Client: A phenylalanine sits beside a loop at the binding site of our target, a mitochondrial import inner membrane translocase subunit from Sordariomycetes.

The target sequence is: MADDSASIKRAVIQQIQTEAQVANARTLIEKLQGSCFTSCVPTPGSSLSSGESACMTNCMEKYMASWNIINATYIARIKQEQASGSLRG

The starting 93-residue minibinder is: SEKTVANFTIVFKQLIKELSEEDEEAGGKDKKRVENELYAQLLLIIFMVKRFVKQGLKDAAIIMLEALIEEYKEKGKTKLAKKLEKVLKEVKN

In silico complex, binder last:
């Protein structure tokens, strides 16, 4: 019943929005692993030292601040395209 | 938001699978690199969980922890799973 062109278009837009959000999260996680861990924990032990934990927290906070700005802009753009229904697959 | 936590959970599960497969295949210097990456991944999960709890997303963080603990167990990373179980108990406390 709800498998006409409009329903399919809505489902595709929702799928693209989800994929974009997941891709953004993966980019953030990969940057955090590549940058913060290398800098803060060059010789990993069986547990984090207080210094390593503080270093990781500071590094992650810098990236998370940038992430919040980028993520909000990217999500707003996806929602804008969903509202217009102009997705072309 | 809770959707953001769900998205991070999806990504961490994918990365645990990928890195665990690399660990099984790695030898020599690559093995040490992969082990370091596994530790980095664990530390990131813990950091993100604690951040989500501070933002008032405790229930979502618990769901994330439970899912990632199970993924580590499925991949045979029992020591890493135990470290997350300690965090889960701390968050629930």
């Amino acid at each position: 019943m709800a498998d006409d062109s409009a329903s399919i278009k809505r489902a595709v837009i929702q799928q693209i929005q989800t994929e974009a959000q997941v891709a953004n999260a993966r980019t953030l996680i990969e940057k955090l692993q590549g940058s913060c861990f290398t800098s803060c924990v060059p010789t990993p032990g069986s547990s984090l030292s207080s210094g390593e934990s503080a270093c990781m927290t500071n590094c992650m906070e810098k990236y998370m601040a940038s992430w919040n700005i980028i993520n909000a802009t990217y999500i707003a753009r996806i929602k804008q395209e969903q509202a217009s229904g102009s997705l072309r697959g | 938001s809770e959707k953001t936590v769900a998205n991070f959970t999806i990504v961490f599960k994918q990365l645990i699978k990928e890195l665990s497969e690399e660990d099984e295949e790695a030898g020599g210097k690559d093995k040490k690199r992969v082990e370091n990456e596994l530790y980095a991944q664990l530390l990131l999960i813990i950091f993100m969980v604690k951040r989500f709890v501070k933002q008032g997303l405790k229930d979502a963080a618990i769901i994330m922890l439970e899912a990632l603990i199970e993924e580590y167990k499925e991949k045979g990373k029992t020591k890493l799973a135990k470290k997350l179980e300690k965090v889960l108990k701390e968050v629930k406390n």

Consultant: That is target F37. The binder's second helix lies against it, while the first covers target V22 and I29. All structures and effects we discuss are model predictions, untested by experiment.

Client: The first step combines N36F and A40L in the binder's second helix. What happens?

Consultant: Computed binding stays about level, so the parent sequence stands. Both positions originally touch target F37. In a shifted pose, the larger side chains reach further, including to target M56, but binder V11 and R51 lose contacts. Gains and losses may cancel.

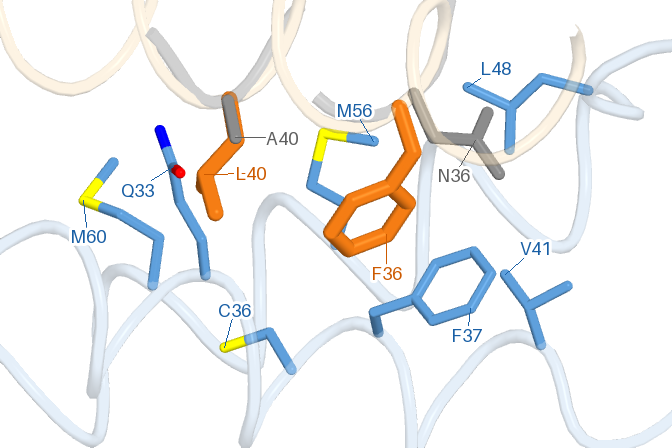
N36F and A40L near target F37 and M56, with the old binder laid onto the new pose, old side chains gray, new ones orange and target residues blue. Only one of the repeated predictions is pictured each time, with dashes for its possible hydrogen bonds; only those that persist from model to model count as bonds in the text.

Client: What about Y39W with L44D, in the same helix?

Consultant: The modelled interaction gets much weaker, with no reliable placement of the binder. Y39 has no steady contact beforehand, whereas L44 rests against target I29, L32, Q33 and M60. Burying a charge in that largely hydrophobic patch is probably costly, though the pairing hides each change's share.

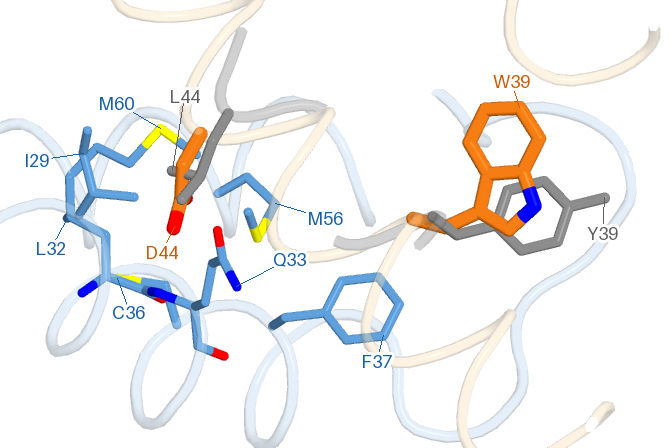
Y39W and L44D laid onto the earlier pose, near target I29, L32 and M60.

Client: And F8H, in the first helix?

Consultant: Computed binding goes up, and H8 joins the parent sequence. Phenylalanine touches target A25, L28, I29 and W67; the smaller, more polar histidine keeps only I29. Meanwhile binder R33 gains target F37 and P44, so less bulk here may let the binder settle better elsewhere.

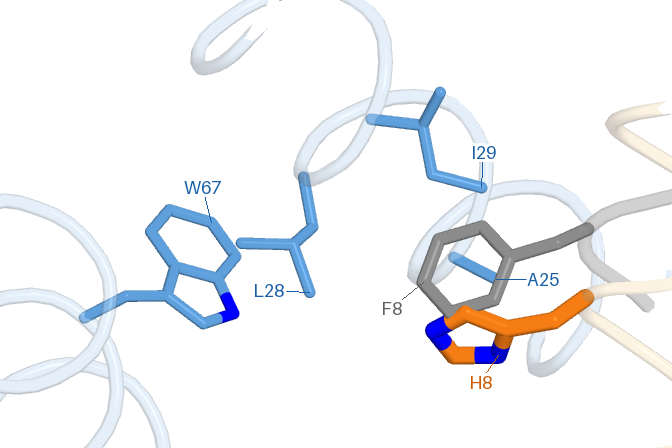
F8H beside target A25, L28, I29 and W67.

Client: How does L42Y in the second helix fare?

Consultant: Computed binding drops steeply, and the arrangement becomes uncertain. L42 has no consistent target partner, so contacts don't explain this. A bulkier, more polar ring might disturb the binder's own packing.

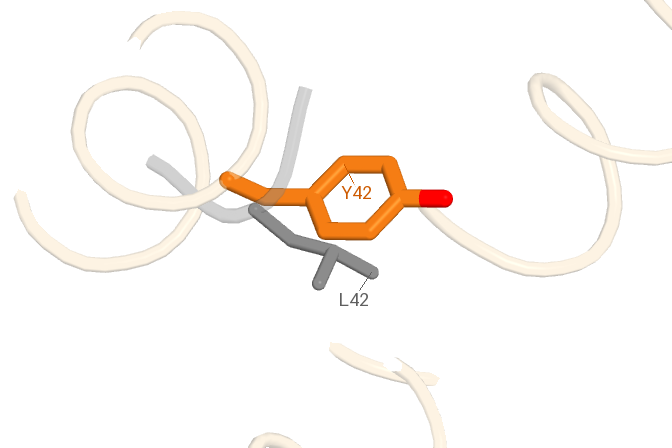
L42Y, with no target residue close enough to draw.

Client: What does N36A do in that helix?

Consultant: The modelled interaction gets stronger, and the change is kept. Asparagine hydrogen-bonds to the target's loop backbone at G45 and L48, while alanine touches only F37. Yet binder E35, Y39 and L43 now meet target S46, S47 and L48, respectively. A small side chain may let the helix lie closer along the loop.

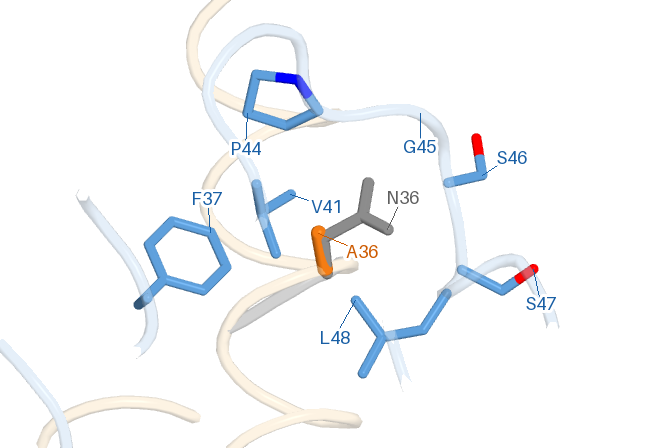
N36A beside target F37 and the loop from P44 to L48.

Client: Suppose we change both helices, with H8Y and Q41L?

Consultant: Computed binding goes down. Tyrosine keeps target I29 and adds A25, but leucine only grazes target Q33, where glutamine sits snugly. Binder L43 also loses target L48. Either renewed bulk at position 8 or lost polarity at 41 could be responsible.

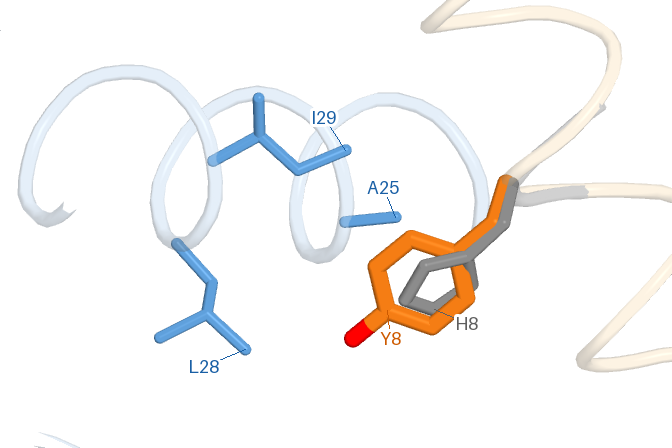
H8Y beside target A25, L28 and I29.

Client: And K32I with A40W, in the second helix?

Consultant: The modelled interaction is far weaker. Isoleucine only brushes target G45, which lysine lies against. Tryptophan adds target C36 and M56 to alanine's F37 contact, but binder R33, E35 and Q41 lose contacts. The large ring may wedge the surfaces apart, although this step doesn't isolate it.

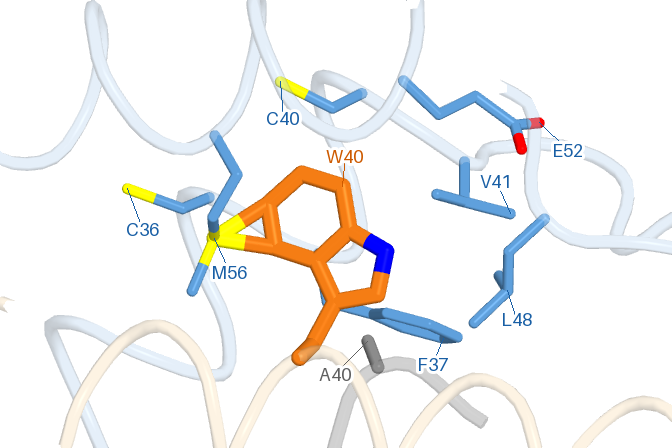
A40W among target C36, F37 and M56.

Client: What about L44V on its own?

Consultant: Computed binding falls sharply, leaving no dependable pose. In the parent sequence, this leucine extends from the second helix to target L32, Q33 and M60. Valine is also hydrophobic but shorter, and probably leaves that patch underfilled.

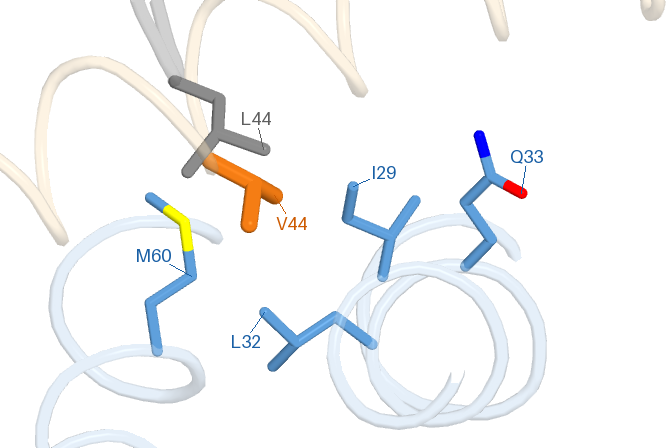
L44V facing target I29, L32, Q33 and M60.

Client: Back in the first helix, how does H8V compare?

Consultant: The modelled interaction is about the same, so H8 stays. Valine touches target I29 just as histidine does, and binder L15 picks up target E30. This suggests that modest size matters more here than histidine's particular chemistry.

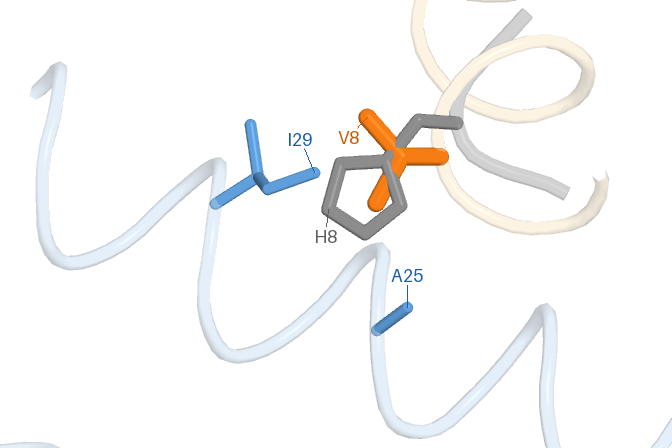
H8V beside target A25 and I29.

Client: The next step pairs F12M in the first helix with A40Y in the second.

Consultant: Computed binding goes far down, and the binder has no convincing placement. The changes replace a ring against target I29 with a flexible chain, and a methyl against target F37 with a large ring. Crowding at position 40 is plausible, but either change could contribute.

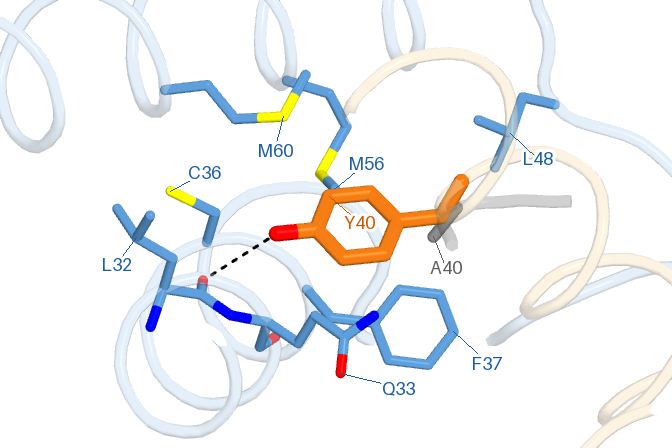
A40Y near target Q33, F37 and M56.

Client: What if L44V comes with M48F, one helical turn along?

Consultant: The modelled interaction strengthens, and both enter the parent sequence. V44 keeps target Q33 and M60 but gives up L32. Where M48 has no steady contact, F48 reaches target I29 and L32, and binder F47 gains L32 too. Since L44V alone does so badly in the same parent sequence, the new ring appears to fill the space valine leaves. We have no prediction for M48F alone.

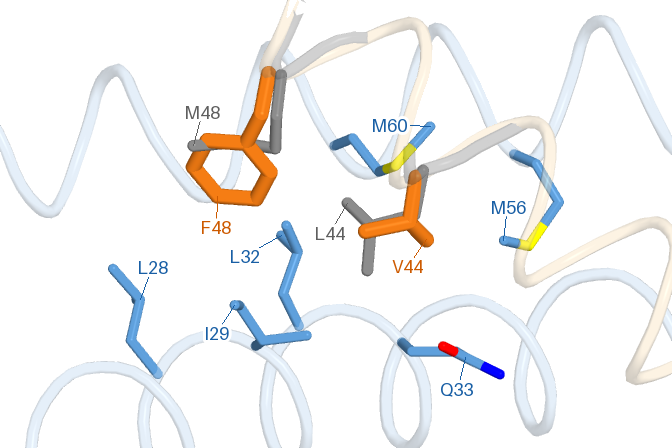
L44V and M48F against target I29, L32, Q33 and M60.

Client: And N93S, at the binder's C-terminus?

Consultant: Computed binding is essentially unchanged, and the change isn't kept. Neither polar side chain makes lasting contact with the target from this loop position.

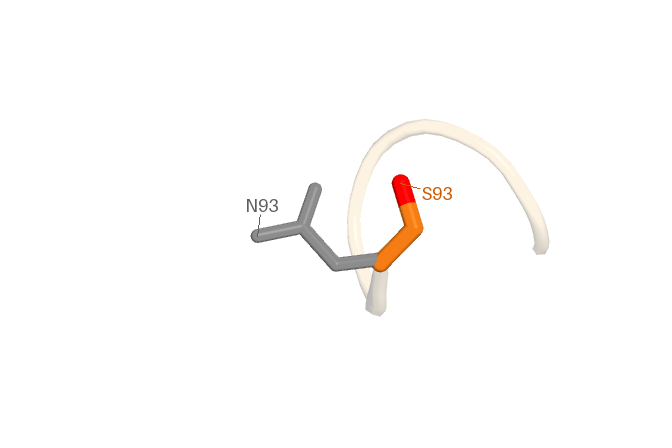
N93S, with no target residue near enough to show.

Client: What comes of V11W in the first helix?

Consultant: The modelled interaction weakens greatly. Valine nestles among target V22, A25, R26 and I29, whereas tryptophan finds no stable partner. The pose shifts, and binder N7, H8 and I10 lose packing too. The hollow seems too small for so large a ring.

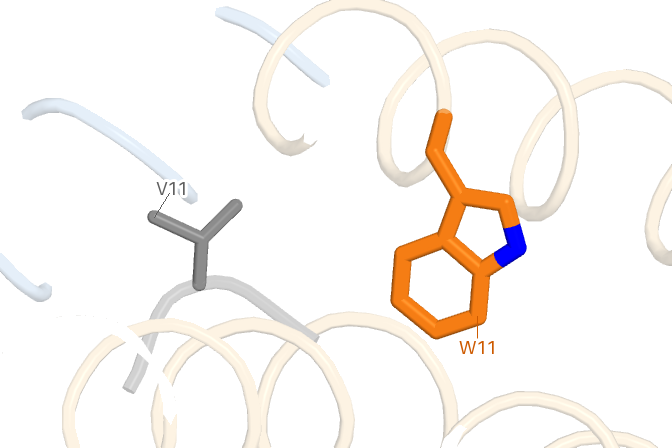
V11W with the old binder laid onto the new pose and no target residue close enough to draw.

Client: How about L43K in the second helix?

Consultant: Computed binding goes down a long way. Leucine touches target L48, S53 and M56, and lysine retains only L48. Its charged tip is probably a poor match for this mostly nonpolar surface.

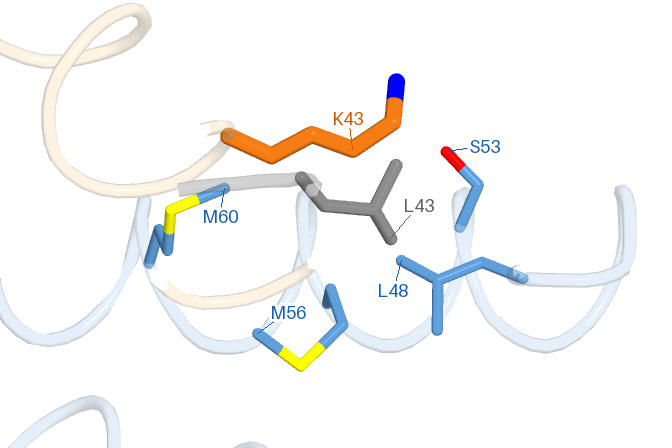
L43K near target L48, S53 and M56.

Client: And F47I, a turn further on?

Consultant: The modelled interaction becomes much weaker, with no trustworthy pose. Phenylalanine spans target L32, M60, E61 and M64. The shorter, branched isoleucine presumably cannot cover that breadth.

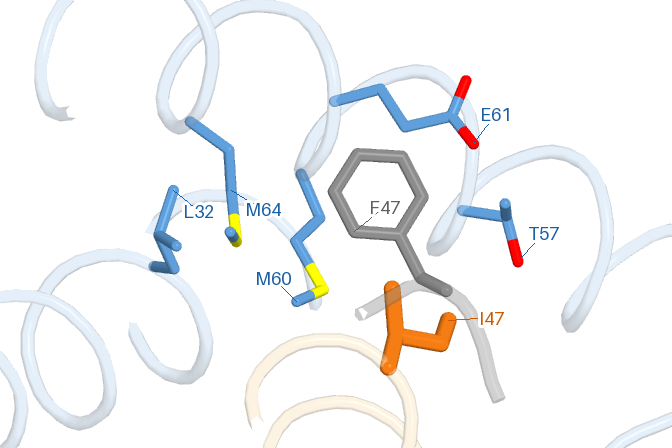
F47I beside target L32, M60, E61 and M64.

Client: What does A40H do by itself?

Consultant: Computed binding falls heavily, and the binder's position is unresolved. Alanine fits against target F37, apparently with little room for a polar ring. Every step with a ring here does badly, while leucine, paired with N36F, is tolerated in a shifted pose.

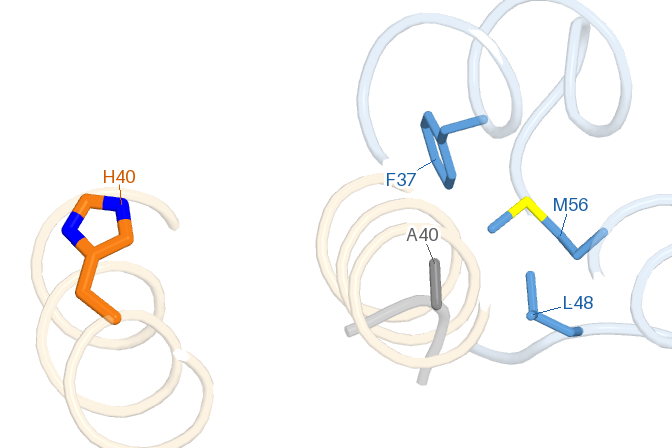
A40H laid onto the earlier pose, near target F37, L48 and M56.

Client: And reversing a charge in the first helix, with E18R?

Consultant: The modelled interaction holds roughly steady, so E18 remains. Glutamate forms a salt bridge with target R26. Arginine puts a like charge near R26 but bridges to target E30 instead, which may compensate.

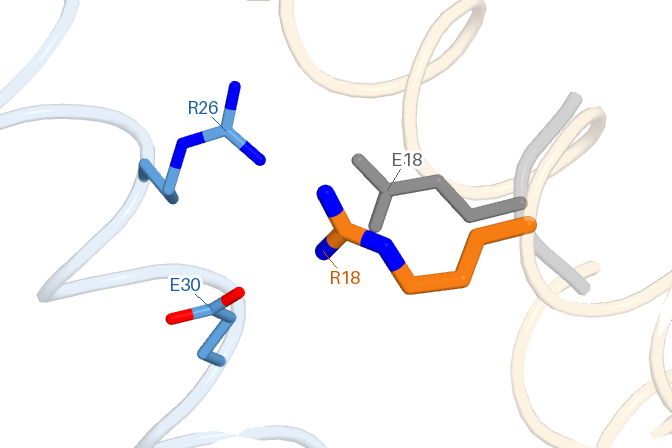
E18R near target R26 and E30.

Client: Which design is best overall?

Consultant: The one carrying F8H, N36A, L44V and M48F. Its computed binding is far above the starting design's, and its interface is confidently predicted.

Its sequence is: SEKTVANHTIVFKQLIKELSEEDEEAGGKDKKRVEAELYAQLLVIIFFVKRFVKQGLKDAAIIMLEALIEEYKEKGKTKLAKKLEKVLKEVKN

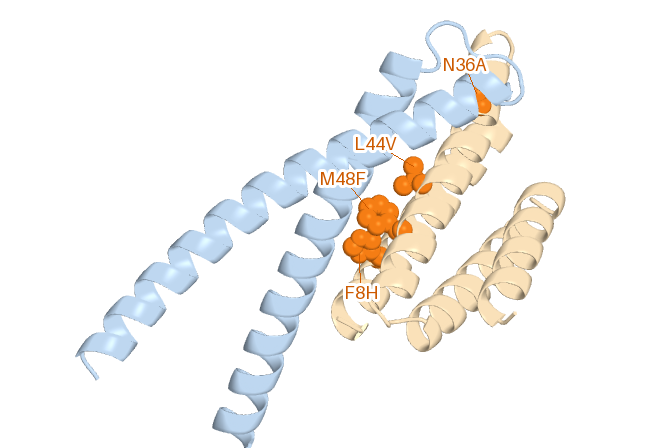
The whole final complex, with the target pale blue, the binder pale orange and side chains that differ from the start as orange spheres.

Client: So what does this target want from a binder?

Consultant: The predictions favor a mostly hydrophobic face on two helices, with each side chain sized to its spot. On the first helix, that means compact V11 among target V22, A25, R26 and I29, and a modest histidine or valine at position 8. On the second, they favor alanines at 36 and 40 against target F37, leucine at 43 against target L48 and M56, and a broad ring at 47 across target M60 and M64. Binder V44 and F48 together cover target I29, L32, Q33 and M60.

Polar contacts border that face: binder N7 meets target Q21, Q14 and E18 meet target R26, and E35 meets target S46, although position 18 accepts either charge. The predictions argue against tryptophan at 11, rings at 40, tyrosine at 42, lysine at 43 and probably a charge at 44. They also disfavor trading the ring at 47 for isoleucine, or shortening L44 without a neighbor to fill the gap.